# Side-chain variants of a minibinder against a HEAT repeat protein

A binder for an aromatic surface bordered by charged residues has to cover the rings while accommodating neighbours that prefer water or a counter-charge. The site examined here, on a HEAT repeat domain-containing protein from Gammaproteobacteria, posed this problem for a helical minibinder of 64 residues. All structures and binding effects described below were computed rather than measured.

Target sequence: MAQEQEQTATISGKKYTVTGLLKVKDEYIRLEAVDKCFALRELVNDPSVLVRMAVARKGVGHSSLVRDLNWRVRATVAKYSTDEHILNTLIQDEHEFVRFVLVKRRHALEYFQQDSDAEISAIAKWNLNQKEVPESTSACPTP

Starting binder sequence: MLTRLEQLIETFIDKLKYVMAGESTVREVFEEVLDKYPLLPNEAVEKLEKLQEEVQEIVEKINQ

In silico complex, binder last:
Amino acid sequence: MAQEQEQTATISGKKYTVTGLLKVKDEYIRLEAVDKCFALRELVNDPSVLVRMAVARKGVGHSSLVRDLNWRVRATVAKYSTDEHILNTLIQDEHEFVRFVLVKRRHALEYFQQDSDAEISAIAKWNLNQKEVPESTSACPTP
Amino acid sequence: MLTRLEQLIETFIDKLKYVMAGESTVREVFEEVLDKYPLLPNEAVEKLEKLQEEVQEIVEKINQ
């Protein structure tokens, strides 16, 4: 018979399977699991905001976490996602801090010029008025 | 040694000098504090959010 290999991790000196980890009530043990990149997929739906934020920081679960009920989780997705479709979902976020993270990353600057939050719109306008990027494609034709 | 709450407040206060100098906004300071203390419980973050709003009002009054 073939024995399935169940992944384990040692966390604070104790060995956990994925199933065992998900039953641990101490969110800080589950947070350490995230730090060790253990059980990330399973922890996307964790009841702890801190655990879901940590999963988002690892770049996992953004397609789900982009619609998280907690703005701190959505702001974490806004900060760490490199997926344009995920980021474009967040430009209309109800929480101004989520939109602030995006504008600070220079995402969707023209959209944010009209943002209802005065700081966000000002940041967008300021960034658009900086010196334009030189014509780098024409500057790099050196044979 | 300072508790986490005392460290949070000290960090926020220390960074207010950059706001007064025009080098940062209150929201940028709030972001930096959240980055430094990523494990803050939601209750603490909500209190810090209210504090930043109060500081923003003061800054606006100073700048008229």
């Amino acid at each position: 018979m073939a024995q399935e290999q169940e992944q384990t991790a040692t966390i604070s000196g104790k060995k956990y399977t994925v199933t065992g980890l998900l039953k641990v009530k101490d969110e800080y043990i589950r947070l350490e699991a995230v730090d060790k990149c253990f059980a990330l997929r399973e922890l996307v739906n964790d009841p702890s905001v801190l655990v879901r934020m940590a999963v988002a920081r690892k770049g996992v679960g953004h397609s789900s976490l982009v619609r998280d009920l907690n703005w701190r989780v959505r702001a974490t997705v806004a900060k760490y996602s490199t997926d344009e479709h995920i980021l474009n979902t967040l430009i209309q976020d109800e929480h101004e801090f989520v939109r602030f993270v995006l504008v600070k990353r220079r995402h969707a600057l023209e959209y944010f010029q009209q943002d209802s939050d005065a700081e966000i719109s000002a940041i967008a306008k300021w960034n658009l008025n900086q010196k334009e990027v030189p014509e780098s494609t024409s500057a790099c034709p050196t044979p | 040694m300072l508790t986490r709450l005392e460290q949070l407040i000290e960090t926020f206060i220390d960074k207010l000098k950059y706001v007064m100098a025009g080098e940062s906004t209150v929201r940028e300071v709030f972001e930096e504090v959240l980055d430094k203390y990523p494990l803050l419980p939601n209750e603490a973050v909500e209190k810090l959010e209210k504090l930043q709003e109060e500081v923003q009002e003061i800054v606006e009054k100073i700048n008229q």

In the starting model, binder helix 2 lay across target F97 and F100, and helix 3 passed target W71 and R72. All mutations were in the binder, and each variant was made from, and compared with, the best design so far.

## Helices 2 and 3 at the aromatic patch

Predicted binding with E31Y held, and the starting design was retained. In helix 2, E31 had rested against target F97 and F100, whereas the tyrosine met F100 and V101. Binder L34 gained contact with target W71 and binder N42 hydrogen-bonded to target N70, while binder E28 lost its packing against target K104. The ring apparently rearranged contacts without net benefit.

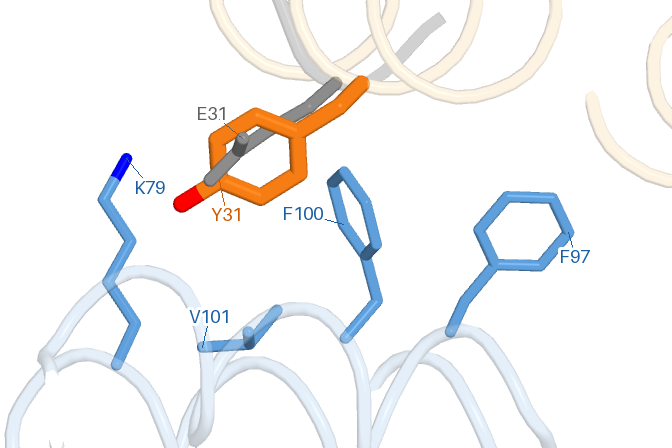
E31Y, with the old side chain in gray, the new one in orange, and target K79, F97, F100 and V101 in blue. Here and below, any dashes link polar atoms that lie close in one sampled model; the text counts only contacts that most of the models share.

Here V45A raised predicted binding and was carried forward. The helix 3 valine had touched target W71 and R72. Alanine reached only R72, but neighbouring binder E46 gained a hydrogen bond to W71. The smaller side chain may have let the helix settle more comfortably, and alanine also favors helical structure more than valine does.

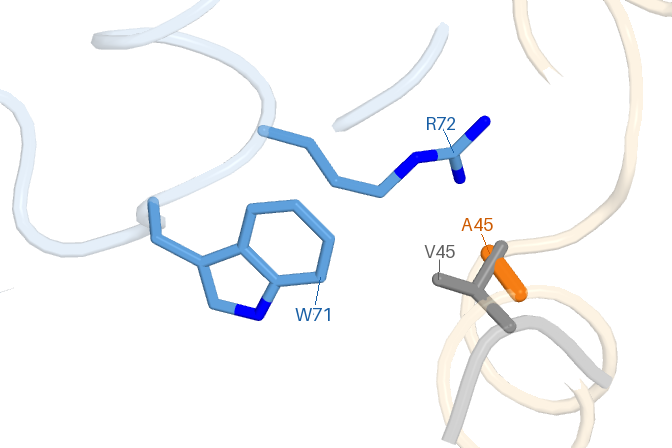
V45A beside target W71 and R72.

F30Y was evaluated and predicted to bind far more weakly than the best design so far. F30, in helix 2, had nestled against target W71 and F97, but the variant could not be placed reliably on the target. The added hydroxyl may have lacked room or a polar partner among these rings.

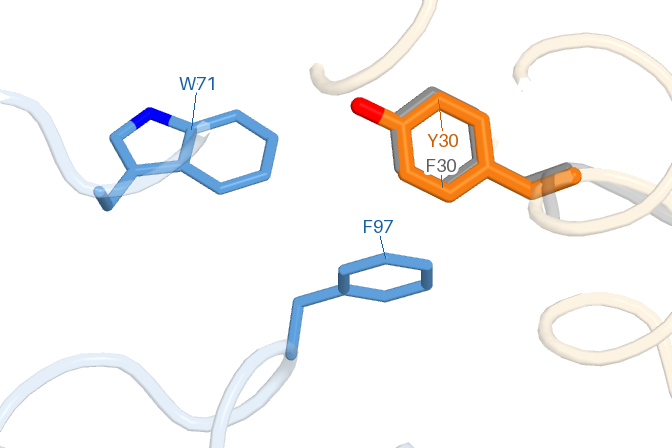
F30Y with target W71 and F97.

According to the prediction, the E49Y variant bound better, and it became the best design so far. In helix 3, E49 had touched target W71 while sitting near the like charge of target E96. Tyrosine lay against target W71, H95 and F97 and hydrogen-bonded to E96. It plausibly helped by replacing repulsion with a polar bond while covering more aromatic surface.

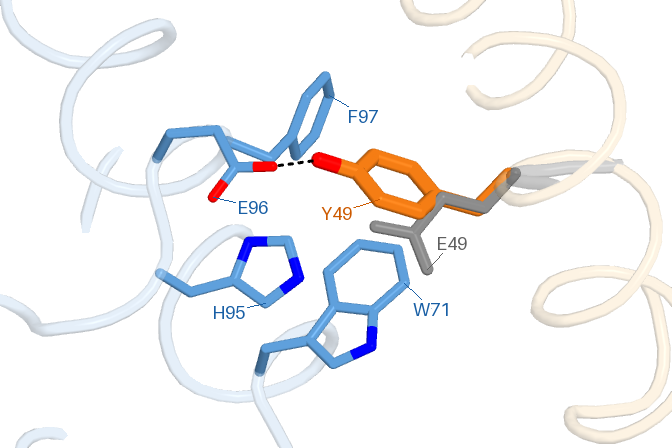
E49Y with target W71, H95, E96 and F97.

## The polar rim, the loops and helix 1

For the D35E variant, predicted affinity stayed level, and D35 was kept. Either acid at this helix 2 position formed a salt bridge with target K79, whose flexible side chain probably accommodated the difference in length.

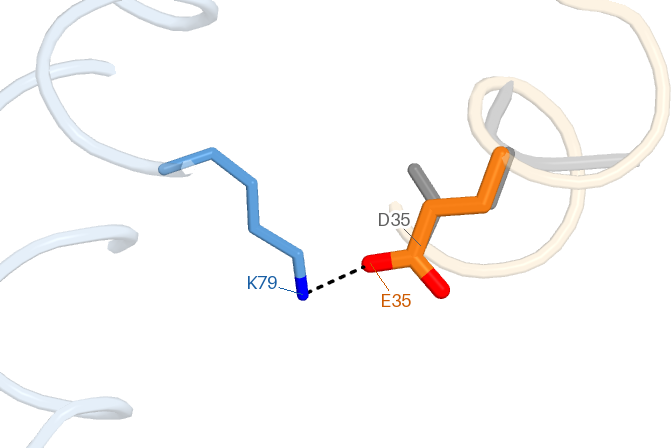
D35E beside target K79.

Introduced into the best design so far, L40Q produced a large loss in predicted binding. L40, in the loop between helices 2 and 3, had hydrogen-bonded through its backbone to target R72, and the variant yielded no dependable bound arrangement. Because glutamine offers the same backbone groups, the hydrophobic leucine side chain may have been needed to hold the loop in shape.

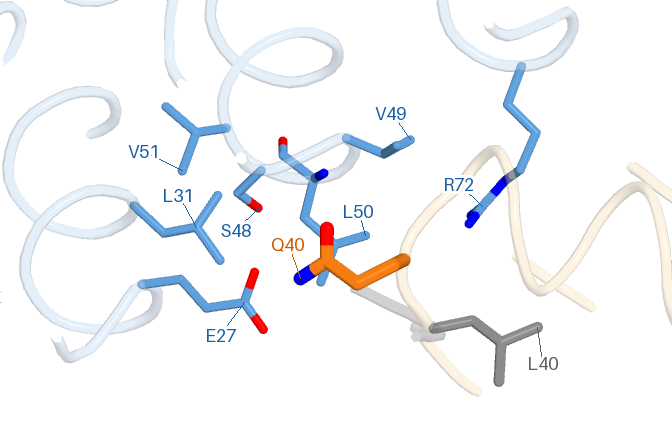
L40Q laid onto the earlier design's pose, with nearby target residues including L31, V49, L50 and R72.

Computed binding with R4L improved, and the mutation was carried forward. Neither residue at this helix 1 position touched the target consistently, so the contacts did not explain the gain. An effect on the binder's own fold was one possibility.

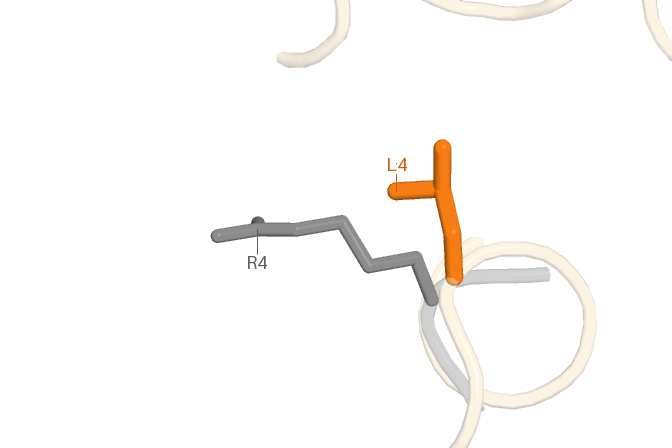
R4L, with no target residue close enough to be drawn.

Here T25R kept predicted binding steady and was not adopted. The loop threonine had touched and hydrogen-bonded to target E119. Arginine formed a salt bridge with E119 and reached target I123, but also approached the positive charge of target K104. Among other shifts, binder E31 left target F100 and paired with target K79, binder Q56 bonded to E119, and binder R27 left target F97. These gains and costs appeared to cancel.

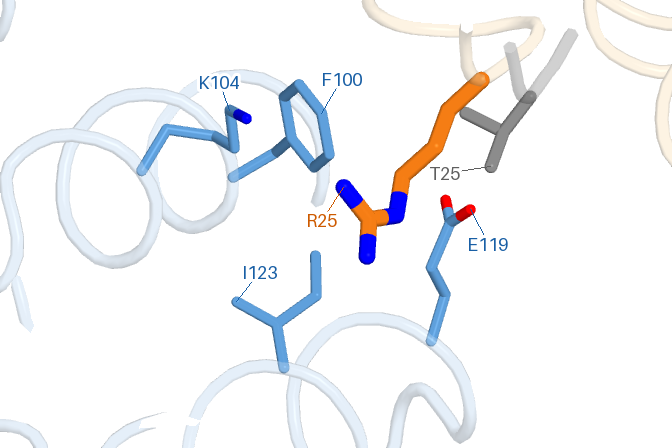
T25R with target F100, K104, E119 and I123.

The combination L8A+E53L was evaluated and predicted to bind more strongly, so both mutations were carried forward. Position 8, in helix 1, had no persistent target contact before or after. In helix 3, E53 had been close to the like-charged target E96, which leucine only grazed. Contacts of binder R27 with target F97 and binder L39 with target L31 were lost. Relief of repulsion was a reasonable explanation, but neither mutation was tested alone.

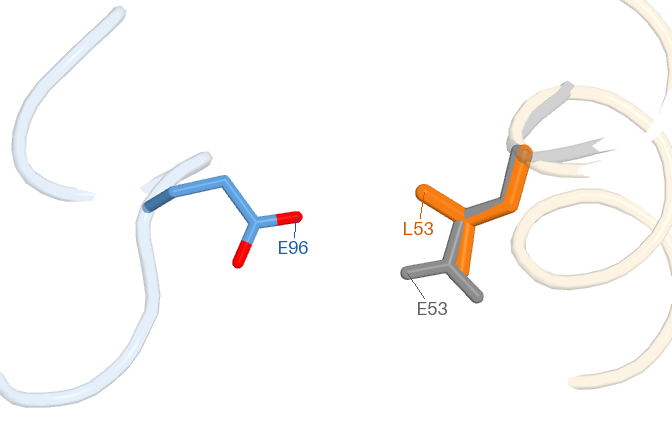
E53L beside target E96.

According to the prediction, the D35Q variant bound about as well as the best design so far, and D35 again remained. The neutral amide gave up the salt bridge and only brushed target K79. Together with D35E, this suggested that the ion pair contributed little, as is common where water competes for both charges.

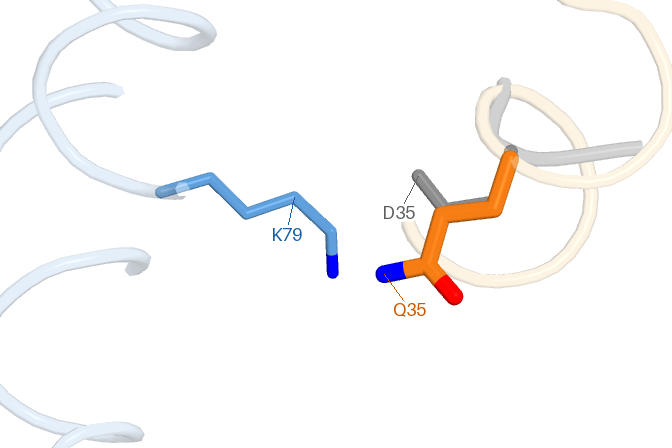
D35Q beside target K79.

## Helix 3 along target W71 and R72

For the A45E variant, predicted affinity fell sharply. Glutamate kept alanine's contact with target R72 and added a salt bridge to it, and binder N42 also bonded to that arginine. However, the backbone bond from binder L40 to R72 disappeared, as did the packing of binder L34 and the hydrogen bond of binder E46 with target W71. Given that alanine had also outperformed valine, space at this position probably mattered more than charge pairing.

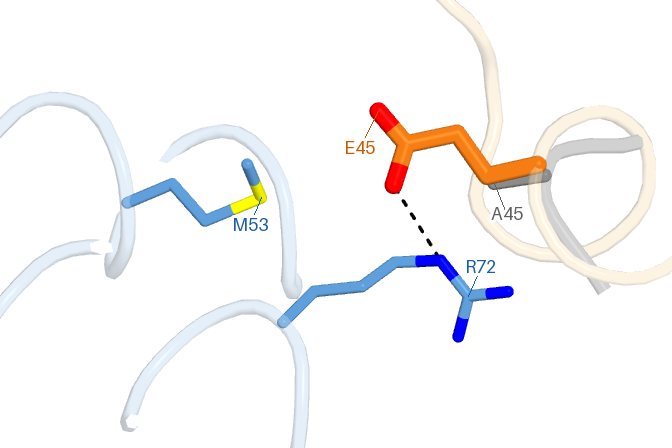
A45E with target M53 and R72.

Introduced into the best design so far, E46L produced no net change in modelled binding and was set aside. Leucine still leaned on target W71 but could not supply glutamate's hydrogen bond, and binder L34 lost contact with the same ring. The bond therefore seemed dispensable when a hydrophobic side chain maintained the packing.

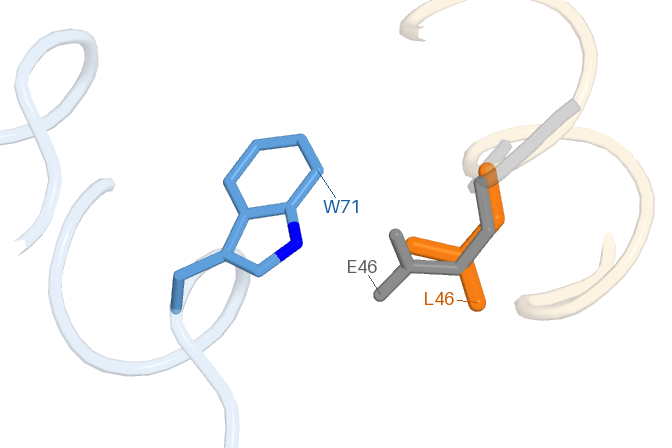
E46L beside target W71.

Predicted binding with N42E+Y49E worsened. Binder position 42 kept its hydrogen bond to target N70 but lost contact with target V49. At position 49, glutamate still touched target W71 and hydrogen-bonded to target H95, but put a like charge beside target E96, where tyrosine had made a hydrogen bond. Binder E46 also disengaged from W71. The loss agreed with the earlier benefit of Y49, although the share due to N42E could not be separated.

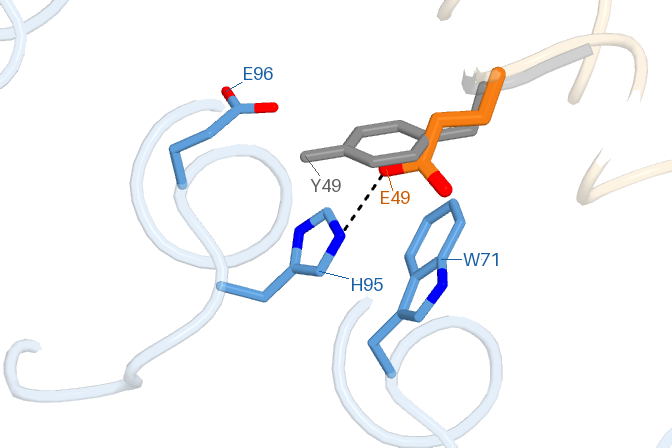
Y49E with target W71, H95 and E96.

## The binder's outer surface and the flanks of the site

Here K15R+E32K left predicted binding essentially unchanged, and neither mutation was kept. These positions, in helices 1 and 2, made no lasting target contact in either form, which may explain why even a charge reversal was tolerated.

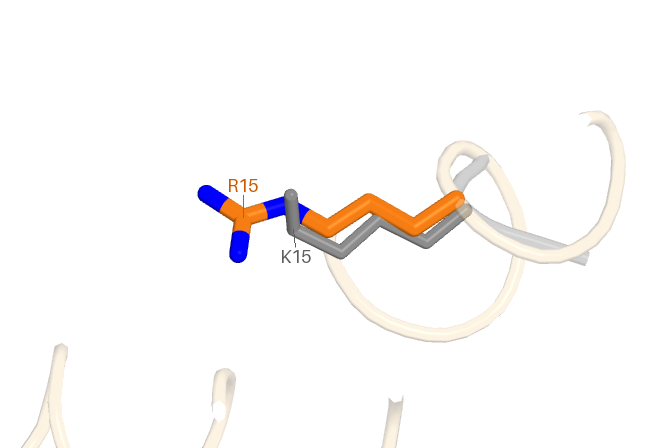
K15R, with no target residue near enough to be drawn.

When evaluated, R27Y+E31W was predicted to bind more weakly than the best design so far. In helix 2, R27 had touched target F100 and formed salt bridges with target D117 and E119. Tyrosine spread over these residues and target E96 and F97, with a hydrogen bond to D117 in place of the ion pairs. Binder W31 kept F100 but exchanged F97 for target A75 and V101. Binder E28 and L34 lost packing against target K104 and F97, respectively, although binder Y49 and Q52 now reached F97. Lost charge pairing, added bulk or both could have been responsible.

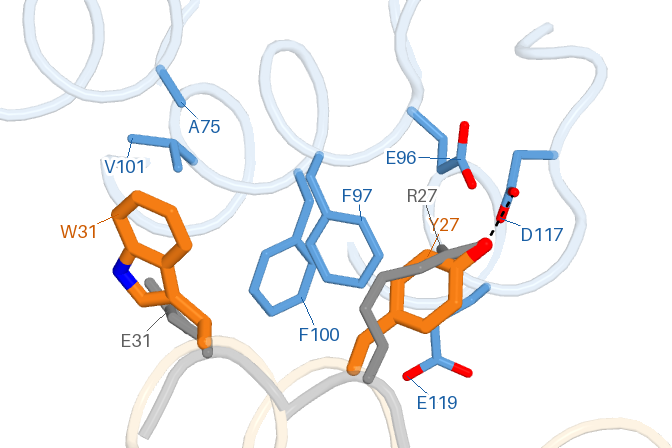
R27Y+E31W with target A75, E96, F97, F100, V101, D117 and E119.

For the N42F variant, computed affinity fell. Near the start of helix 3, asparagine had touched target V49 and hydrogen-bonded to target N70, whereas phenylalanine merely rested against N70. Binder R27 regained contact with target F97. Both replacements tried at position 42 had lost the V49 contact, suggesting that the compact, neutral amide fitted this edge better.

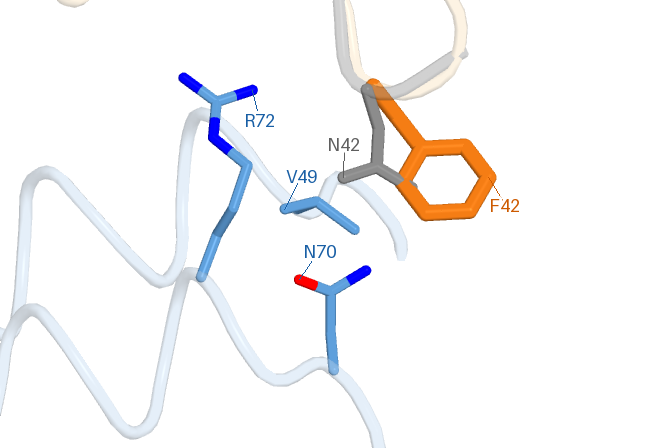
N42F with target V49, N70 and R72.

## The whole interface

The best design overall carried R4L+L8A+V45A+E49Y+E53L. It was predicted to bind far better than the starting design, and its interface was modelled with confidence.

Final binder sequence: MLTLLEQAIETFIDKLKYVMAGESTVREVFEEVLDKYPLLPNEAAEKLYKLQLEVQEIVEKINQ

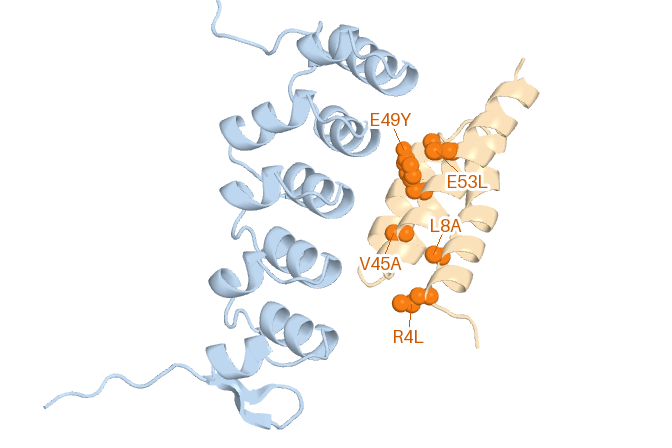
The final complex, with the target in pale blue, the binder in pale orange, and side chains that differ from the start as orange spheres.

The predictions favored a hydrophobic centre, with binder F30 and L34 covering target W71 and F97. Beside it, they favored a small residue at binder position 45 against target R72, leucine at loop position 40, and tyrosine at position 49 to cover target W71 and H95 and bond to E96. On the flanks, they supported keeping binder N42 at target N70 and, less certainly, binder R27 opposite target D117 and E119. Binder L4 and the A8 and L53 pair also helped, despite little or no direct contact.

Binder positions 25, 35 and 46 tolerated the replacements tried, and position 31 accepted tyrosine. The predictions disfavored a hydroxyl on the ring at position 30, glutamine at 40, phenylalanine at 42, glutamate at 45, large aromatics at 27 and 31 together, and acidic side chains facing target E96.